The target here is an acetyltransferase of the GNAT family from Cytophagales, a family that moves acetyl groups from acetyl-CoA onto other molecules; the sequence may be one domain of the protein. The binder is a nanobody. Every structure and every change in binding below comes from a computational model scoring predicted interfaces, not from measurement.

Target sequence: MSFKTETLEPSNNHSETILSDITQFLFTHLGKYGDPANDIRKAINYALSTEQGKGGRVLAMRDEAKDNQLIGAVVLNETEMEDYMPENILVYIAVHEGYRGAGIGKKLVETALKMVNGSVALHVEHDNPAKRLYERLGFTNKYLEMRWQASN

Starting nanobody: QVQLVESGGGLVQAGGSLRLSCTASGYSFSGFLVAWYRQAPGKERELVAAINDKDNTLYADSVKGRFTISRDNTKNTVSLQMDSLKPEDTAVYYCNAKLTISPILRSLSFWGQGTQVTVSS

Predicted complex (target, then binder):
Amino acid sequence: MSFKTETLEPSNNHSETILSDITQFLFTHLGKYGDPANDIRKAINYALSTEQGKGGRVLAMRDEAKDNQLIGAVVLNETEMEDYMPENILVYIAVHEGYRGAGIGKKLVETALKMVNGSVALHVEHDNPAKRLYERLGFTNKYLEMRWQASN
Amino acid sequence: QVQLVESGGGLVQAGGSLRLSCTASGYSFSGFLVAWYRQAPGKERELVAAINDKDNTLYADSVKGRFTISRDNTKNTVSLQMDSLKPEDTAVYYCNAKLTISPILRSLSFWGQGTQVTVSS
Repeated sequence: MSFKTETLEPSNNHSETILSDITQFLFTHLGKYGDPANDIRKAINYALSTEQGKGGRVLAMRDEAKDNQLIGAVVLNETEMEDYMPENILVYIAVHEGYRGAGIGKKLVETALKMVNGSVALHVEHDNPAKRLYERLGFTNKYLEMRWQASN
Repeated sequence: QVQLVESGGGLVQAGGSLRLSCTASGYSFSGFLVAWYRQAPGKERELVAAINDKDNTLYADSVKGRFTISRDNTKNTVSLQMDSLKPEDTAVYYCNAKLTISPILRSLSFWGQGTQVTVSS
């Protein structure tokens, strides 16, 4: 196997082409679990920002045997919190549709967990089959999320 | 079992318009992300536009402002309106429909056979 993972860190020097490519990748491969492309890009910009109070990581996994085709991506945002709140949020994760079912999703999550310091939380839809994978990797469903939506 | 049928391709002069349609038979587009890709001779297949099941859209930079993707679930059809066409838009256009069961574990994906768009100077 010729898969490689690149970790993008906070910087002002990332190529717009690379960031746009990752945004398009997440939009197309998240499907019904996705958000508008602009919201995905905001999460990427947050992760890669050098501004105080922001930060994180973006992972890109590529298939070297297929012209470095993008086959997986993860966006992790730092919370600047600790203890009572996790230090990191895994905001987006997707694997290329042609590469699912071969354990790449598990490897991508494991790589993401190794790349950050502190705890990681994520949201997973109740009916999403990946919930069992996260549980096997040591995630627990400790709290319910409750949301109140502000007016315009 | 699922068949995607593209239509609406053809020859058009620069500055003209075409409307491509993609219709699914045997399956509903409900829950699917539907995308148009194109491939010109000697080039890689590239994403042109996509629309998810929430009607969020994404466009390649080269077509923003000129192309519009839309979905009609009552007719099980996704359309690509192509205005202000340029010779650079000449390609075979493919419809692709994706159902993501899990973004990291499983999906279904179907492709149409393609429709030729040729834009003359």

Binder residues are numbered straight along the chain, not by an antibody scheme. In the predicted complex, CDR3 does most of the work. Its Pro103 and Ile104 lie against the target's strand at Ile93, Ala94 and Val95, while Ile101, Ser102 and Leu105 touch the target's Pro129. Lys98 pairs with the target's Glu97. On the other side, the binder's Leu33, Ala50 and Leu58 cover the target's Phe27, and Lys54 hydrogen-bonds to the backbone of the target's Lys32 and Gly34. This design is the first reference.

The first candidate carries S107P, in CDR3. The S107P variant's predicted affinity for the target decreases, so the reference stays. Ser107 hydrogen-bonds to the target's Arg100 and rests against it; with proline, the model finds no reliable placement. Proline has no hydroxyl to offer Arg100, which may be the cost.

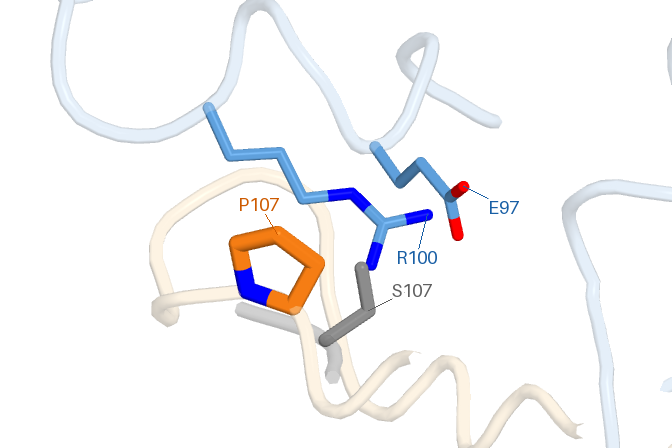
S107P in close-up, with the target's Glu97 and Arg100; the old side chain is gray, the new one orange and the target's residues blue. Throughout, dashed lines are the polar contacts of just the one model drawn; some don't hold up in repeat predictions, and the text doesn't count them.

Next, G31A is examined, in CDR1. Predicted binding to the target is essentially unaffected by it, and the reference is kept. Gly31 only grazes the target's Lys32, and Ala31 has no lasting contact. The backbone hydrogen bond between the binder's Leu105 and the target's Gly101 disappears from the model, at no clear predicted cost. One extra methyl at the rim probably matters little.

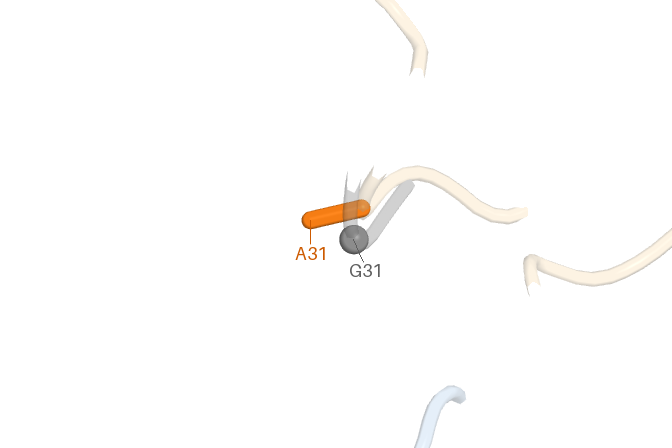
G31A in close-up, with no target residue near enough to be drawn.

The next candidate pairs P103I with R106E, both in CDR3. Consequence of the pair: weakened binding, by prediction, and no change of reference. Pro103 sits against the target's Leu30, Tyr33 and Ala94, with backbone hydrogen bonds to Val95 and Arg100; Arg106 offers a backbone hydrogen bond to Arg100. Neither replacement is placed with confidence. Isoleucine lacks proline's rigid ring, a possible reason, but the pair can't separate the two mutations.

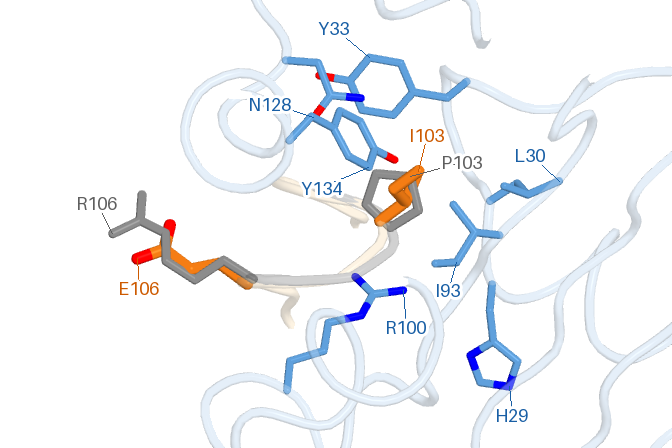
P103I and R106E in close-up, with target residues including Leu30, Tyr33, Ile93 and Arg100.

Now four mutations together: G31P, T100I, L105Y and S109T. Swapping them in is expected to leave the binder about equally good, and the reference remains. Ile100 shifts from the target's Leu30 and Tyr33 to His29, Leu30 and Gly31. Tyr105 keeps Pro129 and Ala130 and adds Leu133, but loses the backbone bond with Gly101. Thr109 touches Glu97 where Ser109 hydrogen-bonds to it, and Ile104 loses several contacts. Gains and losses may simply cancel.

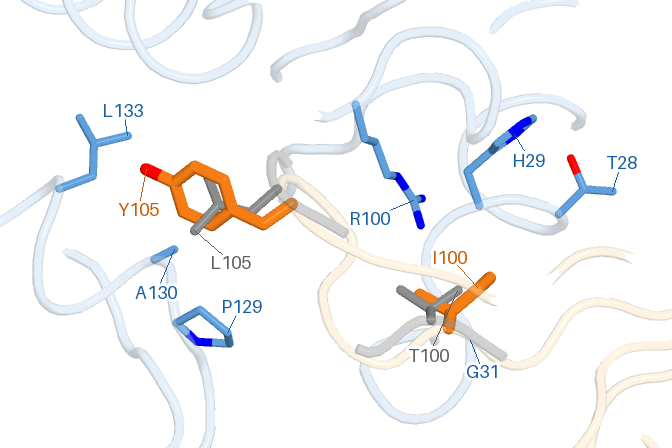
T100I and L105Y in close-up, with target residues including His29, Gly31, Pro129, Ala130 and Leu133.

L33F, L58V, I101K and S109D come as another set of four. Placed in the reference, they unfavorably shift predicted binding, so they're dropped. Leu33 and Leu58 cover the target's Phe27, Ile101 lies on Pro129, and Ser109 hydrogen-bonds to Glu97. None of the new side chains gets a trustworthy position. Asp109 would put a negative charge near the negative Glu97, a plausible problem, though the set doesn't isolate it.

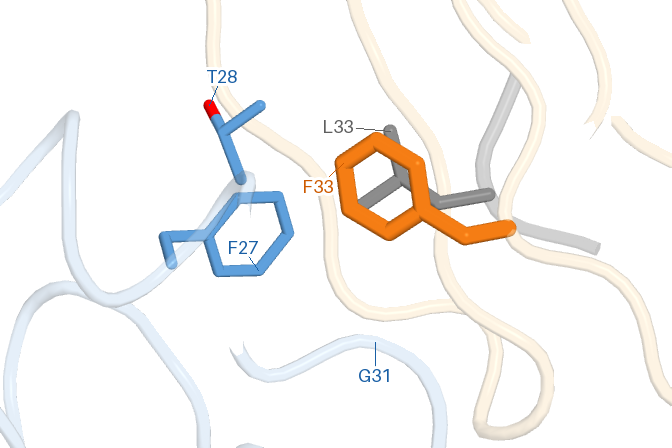
L33F in close-up, with the target's Phe27, Thr28 and Gly31.

S102M is a single CDR3 mutation. The S102M variant's predicted affinity for the target decreases, and the reference holds. Ser102 sits on the target's Pro129 and makes a backbone hydrogen bond to Arg100, and the model can't place Met102 dependably. Methionine is much larger than serine, so crowding is a reasonable guess.

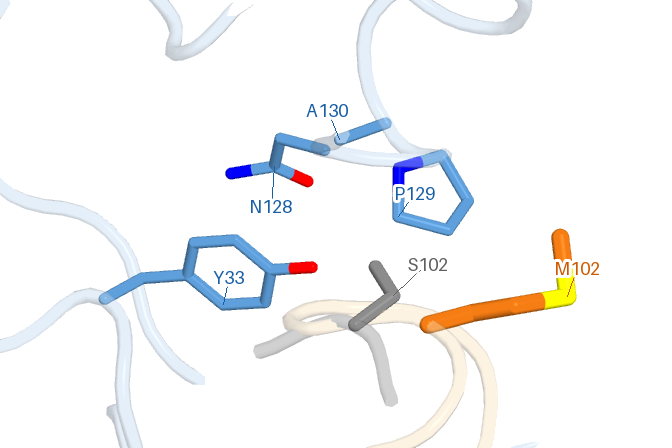
S102M in close-up, with the target's Tyr33, Asn128, Pro129 and Ala130.

Here D53N, I101V, L105M and R106T are examined together. Predicted binding to the target is diminished by them, and the reference is unchanged. Asp53 lies against the target's Lys32, Ile101 and Leu105 against Pro129, and Arg106 bonds to Arg100 through its backbone. All four replacements lack a dependable placement. D53N removes a negative charge beside a lysine, which may hurt, but any of the four could be responsible.

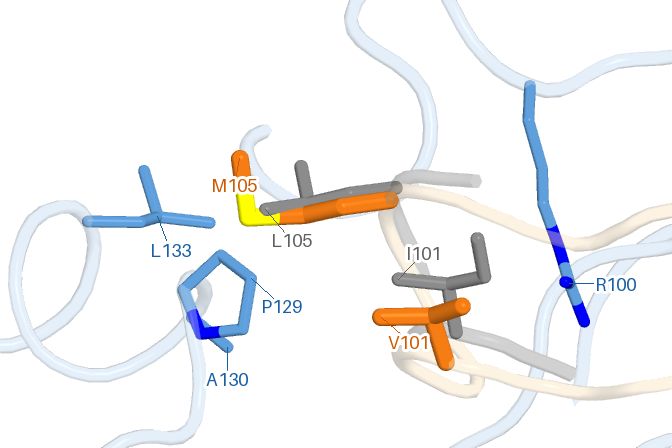
L105M and I101V in close-up, with the target's Arg100, Pro129, Ala130 and Leu133.

R106E now appears alone. Consequence of R106E: strengthened binding, by prediction, and this variant becomes the new reference. Arg106 has a backbone hydrogen bond to the target's Arg100; Glu106 makes only slight contact with Arg100 and Pro129. The backbone bond between Leu105 and Gly101 is also lost. The contacts therefore don't show the gain directly, but replacing a positive charge near Arg100 with a negative one should ease repulsion.

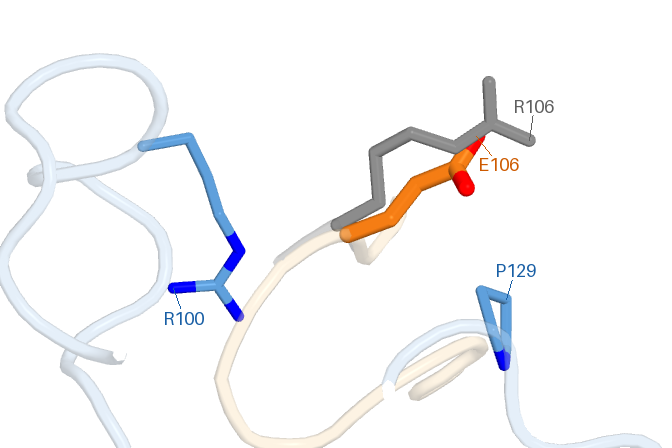
R106E in close-up, with the target's Arg100 and Pro129.

On this reference, L33D and A50F are paired. Swapping them in is expected to leave a weaker binder of the target, so neither is kept. Leu33 and Ala50 both touch the target's Phe27, and the model gives no firm position for either replacement. Asp33 puts a charge where a greasy side chain meets an aromatic ring, and Phe50 is far bulkier than alanine. Either could be at fault.

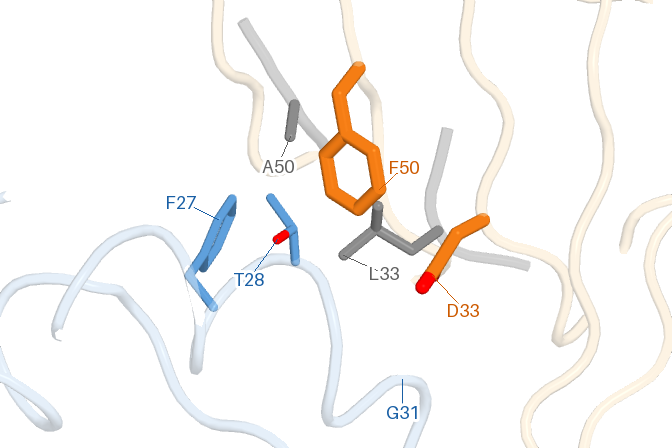
L33D and A50F in close-up, with the target's Phe27, Thr28 and Gly31.

L33N, I101V, P103V and I104L make up the next candidate. Placed in the reference, they shift predicted binding strongly in the unfavorable direction, and the reference stands. All four original residues touch the target: Leu33 at Phe27, Ile101 at Pro129, Pro103 at Leu30 and Tyr33, and Ile104 at the Ile93 to Val95 strand. No replacement is confidently placed. Polar Asn33 suits Phe27 poorly, but blame can't be assigned within the set.

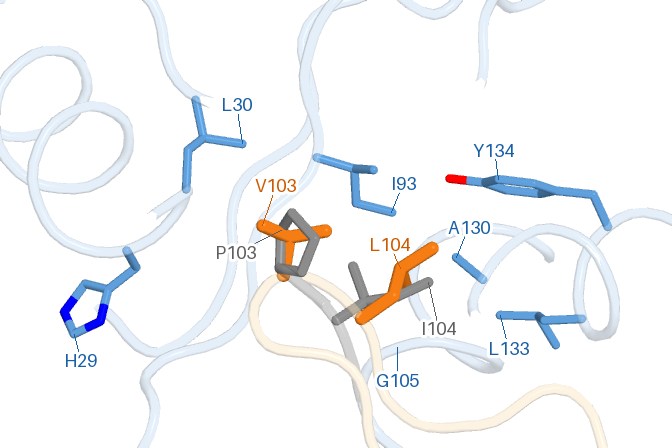
P103V and I104L in close-up, with target residues including Leu30, Ile93, Gly105, Ala130 and Tyr134.

L105D is tried by itself. The variant's predicted affinity for the target decreases greatly, and the reference stays. Leu105 rests on the target's Pro129 and Ala130, whereas Asp105 has no reliable placement. A charged side chain can't replace that greasy packing, which may be the cost here.

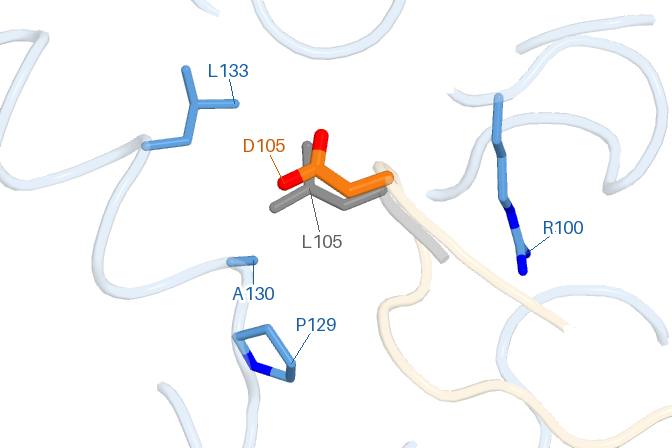
L105D in close-up, with the target's Arg100, Pro129, Ala130 and Leu133.

Here K98E, I101E, S102R and S109T are examined. Predicted binding to the target is greatly diminished by them, and nothing is carried forward. Lys98 forms a salt bridge with the target's Glu97, Ile101 and Ser102 sit on Pro129, and Ser109 hydrogen-bonds to Glu97. None of the four new residues is placed convincingly. K98E sets like charges against each other, a likely contributor among several.

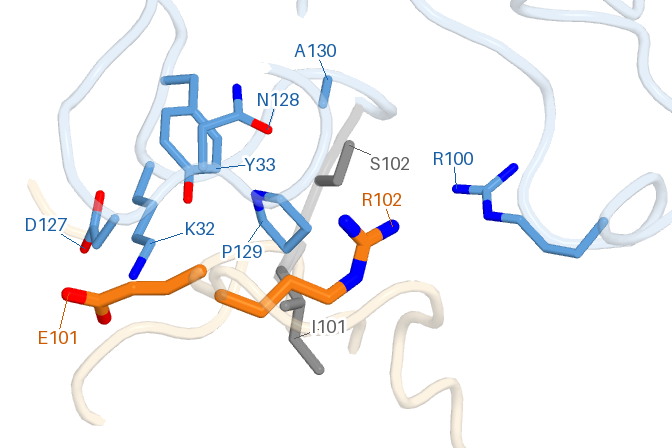
S102R and I101E, laid onto the earlier design's pose, with target residues including Tyr33, Arg100, Asn128 and Pro129.

D53S and L105Y form the next pair. Consequence of the pair: weakened binding, by prediction; the reference is retained. Asp53 lies against the target's Lys32 and Leu105 against Pro129 and Ala130, and both replacements are left without a sure position. Ser53 gives up a charge that suits Lys32, a possible reason, though the pair doesn't separate the effects.

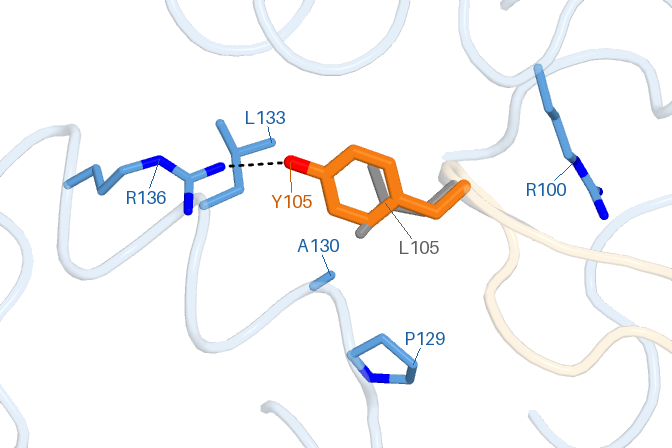
D53S with L105Y, showing L105Y in close-up with the target's Arg100, Pro129, Ala130, Leu133 and Arg136.

Next come N56D, I104L, L105D and L108R. Swapping in this set is expected to leave a far stronger binder of the target, and it becomes the new reference. Asp56 keeps Asn56's contacts with Phe27 and Pro36. Leu104 still covers Ile93, Gly105, Ala130 and Tyr134, but leaves Ala94 and Val95. Asp105 trades its packing for a backbone hydrogen bond with Gly101, and position 108 touches nothing steadily before or after. Other contacts vanish too, including Ser102's hydrogen bond to Asn128, so the contacts don't explain the size of the gain. L105D is evidently tolerated in this company, and no single mutation earns the credit.

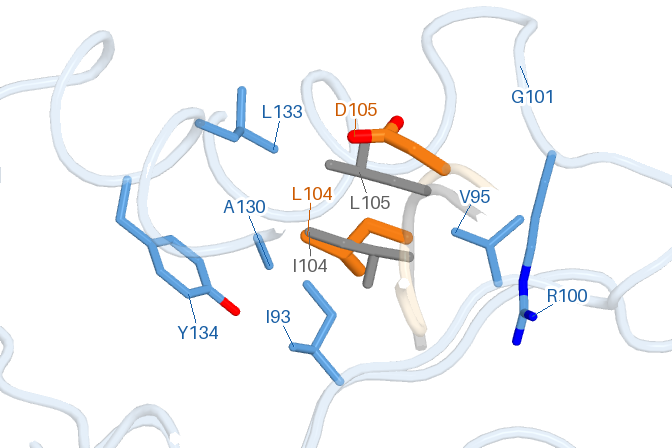
I104L and L105D in close-up, with target residues including Ile93, Gly101, Ala130 and Tyr134.

D53K, K54Y, P103L and S109T follow. Placed in the reference, they shift predicted binding strongly in the unfavorable direction, so it stays. Asp53 neighbors the target's Lys32, Lys54 hydrogen-bonds to the backbone of Lys32 and Gly34, Pro103 holds the Val95 strand, and Ser109 reaches Glu97. The replacements have no credible placement. Lys53 facing Lys32 invites repulsion, one suspect among four.

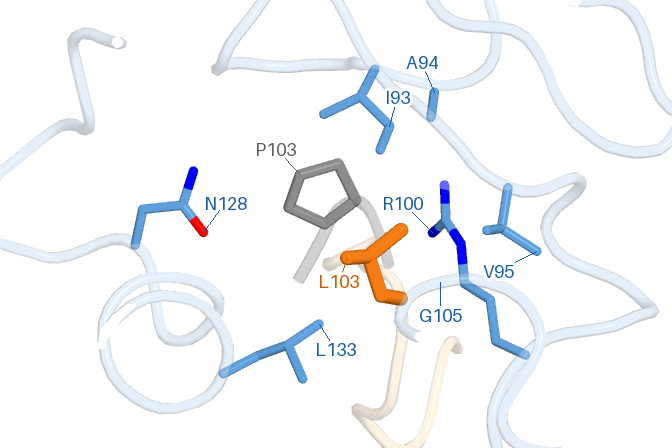
P103L, laid onto the earlier design's pose, with target residues including Ala94, Val95, Arg100 and Asn128.

P103F tests that CDR3 position alone. The variant's predicted affinity for the target decreases greatly, and the reference is kept. Pro103 touches the target's Leu30, Tyr33, Ala94 and Asn128 and bonds through its backbone to Val95 and Arg100. Phe103 isn't placed reliably. It lacks proline's compact, rigid ring, which probably matters in so enclosed a spot.

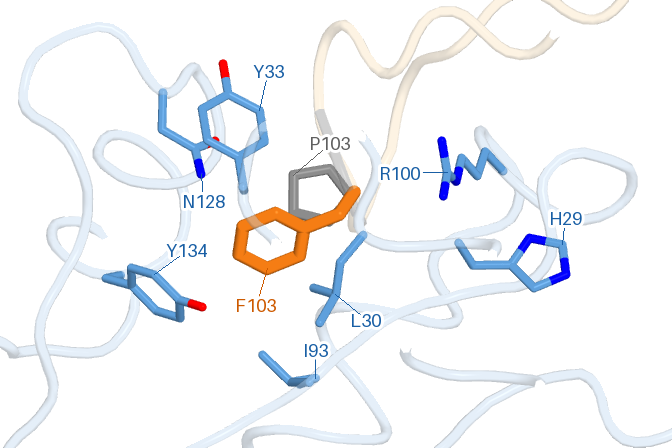
P103F in close-up, with target residues including Leu30, Tyr33, Ile93, Arg100 and Asn128.

Here K54H, I101L, S102M and R108F are examined. Predicted binding to the target is greatly diminished by them, and the reference stands. Lys54 and its backbone partners, Ile101's backbone bond to Tyr33 and Ser102's seat on Pro129 are all disturbed, while Arg108 had no steady contact to lose. No new side chain settles convincingly. Met102 is again much bulkier than serine, a possible part of the loss.

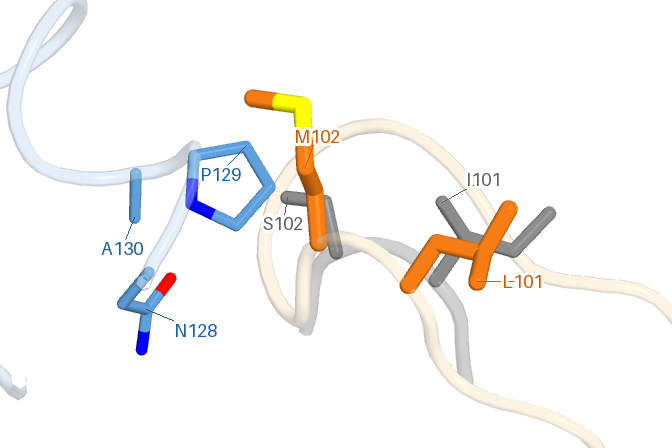
S102M and I101L in close-up, with the target's Asn128, Pro129 and Ala130.

D55G and K98I are the next pair. Consequence of the pair: much strengthened binding, by prediction, and a new reference. Position 55 has no steady contact either way. Ile98 still touches the target's Glu97 but gives up the salt bridge. Meanwhile Thr100 gains a hydrogen bond to Arg100, and Ser107 gains one to the backbone of Glu97; Ser102's backbone bond to Arg100 is lost. The new bonds may repay the lost salt bridge, but the pair leaves the credit shared.

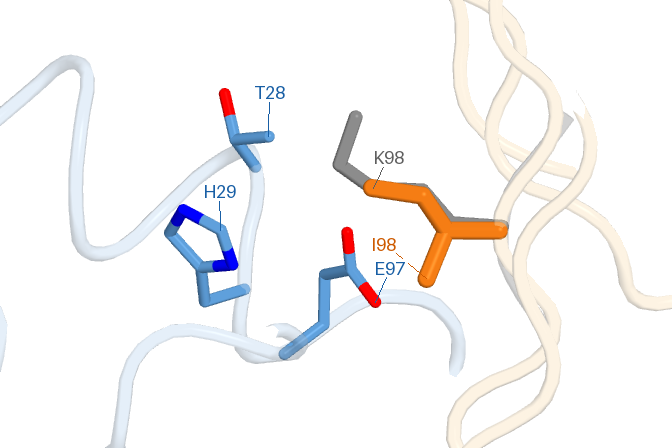
K98I in close-up, with the target's Thr28, His29 and Glu97.

That last variant is the overall best, predicted to bind far better than the start. It carries D55G, N56D, K98I, I104L, L105D, R106E and L108R.

Final nanobody: QVQLVESGGGLVQAGGSLRLSCTASGYSFSGFLVAWYRQAPGKERELVAAINDKGDTLYADSVKGRFTISRDNTKNTVSLQMDSLKPEDTAVYYCNAILTISPLDESRSFWGQGTQVTVSS

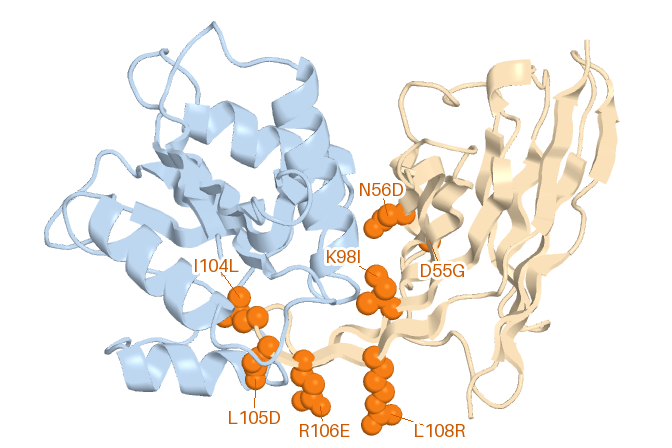
The whole final complex, with the target pale blue, the binder pale orange and the side chains that differ from the start as orange spheres.

So what does this target want? The predictions favor keeping Pro103 above all: phenylalanine alone is costly there, and isoleucine, valine and leucine all appear in losing sets. Position 104 wants a greasy side chain against Ile93, Ala130 and Tyr134, and leucine can serve. Ser102 should stay small beside Pro129, since methionine fails even alone, and Ser107 should keep its hydroxyl for Arg100 and Glu97.

Near Arg100, a negative charge at 106 is favored. Position 105 depends on context: aspartate fails alone but sits within a winning set. At 98, the salt bridge to Glu97 looks dispensable, at least alongside D55G, while glutamate appears only in a losing set.

Toward Phe27, the safer choice is to keep Leu33 greasy and Ala50 small; beside Lys32, to keep Asp53 and Lys54. Ile101 is also best left alone. Those positions were changed only in combinations, so that advice is tentative. Position 31 looks permissive, and has little to offer.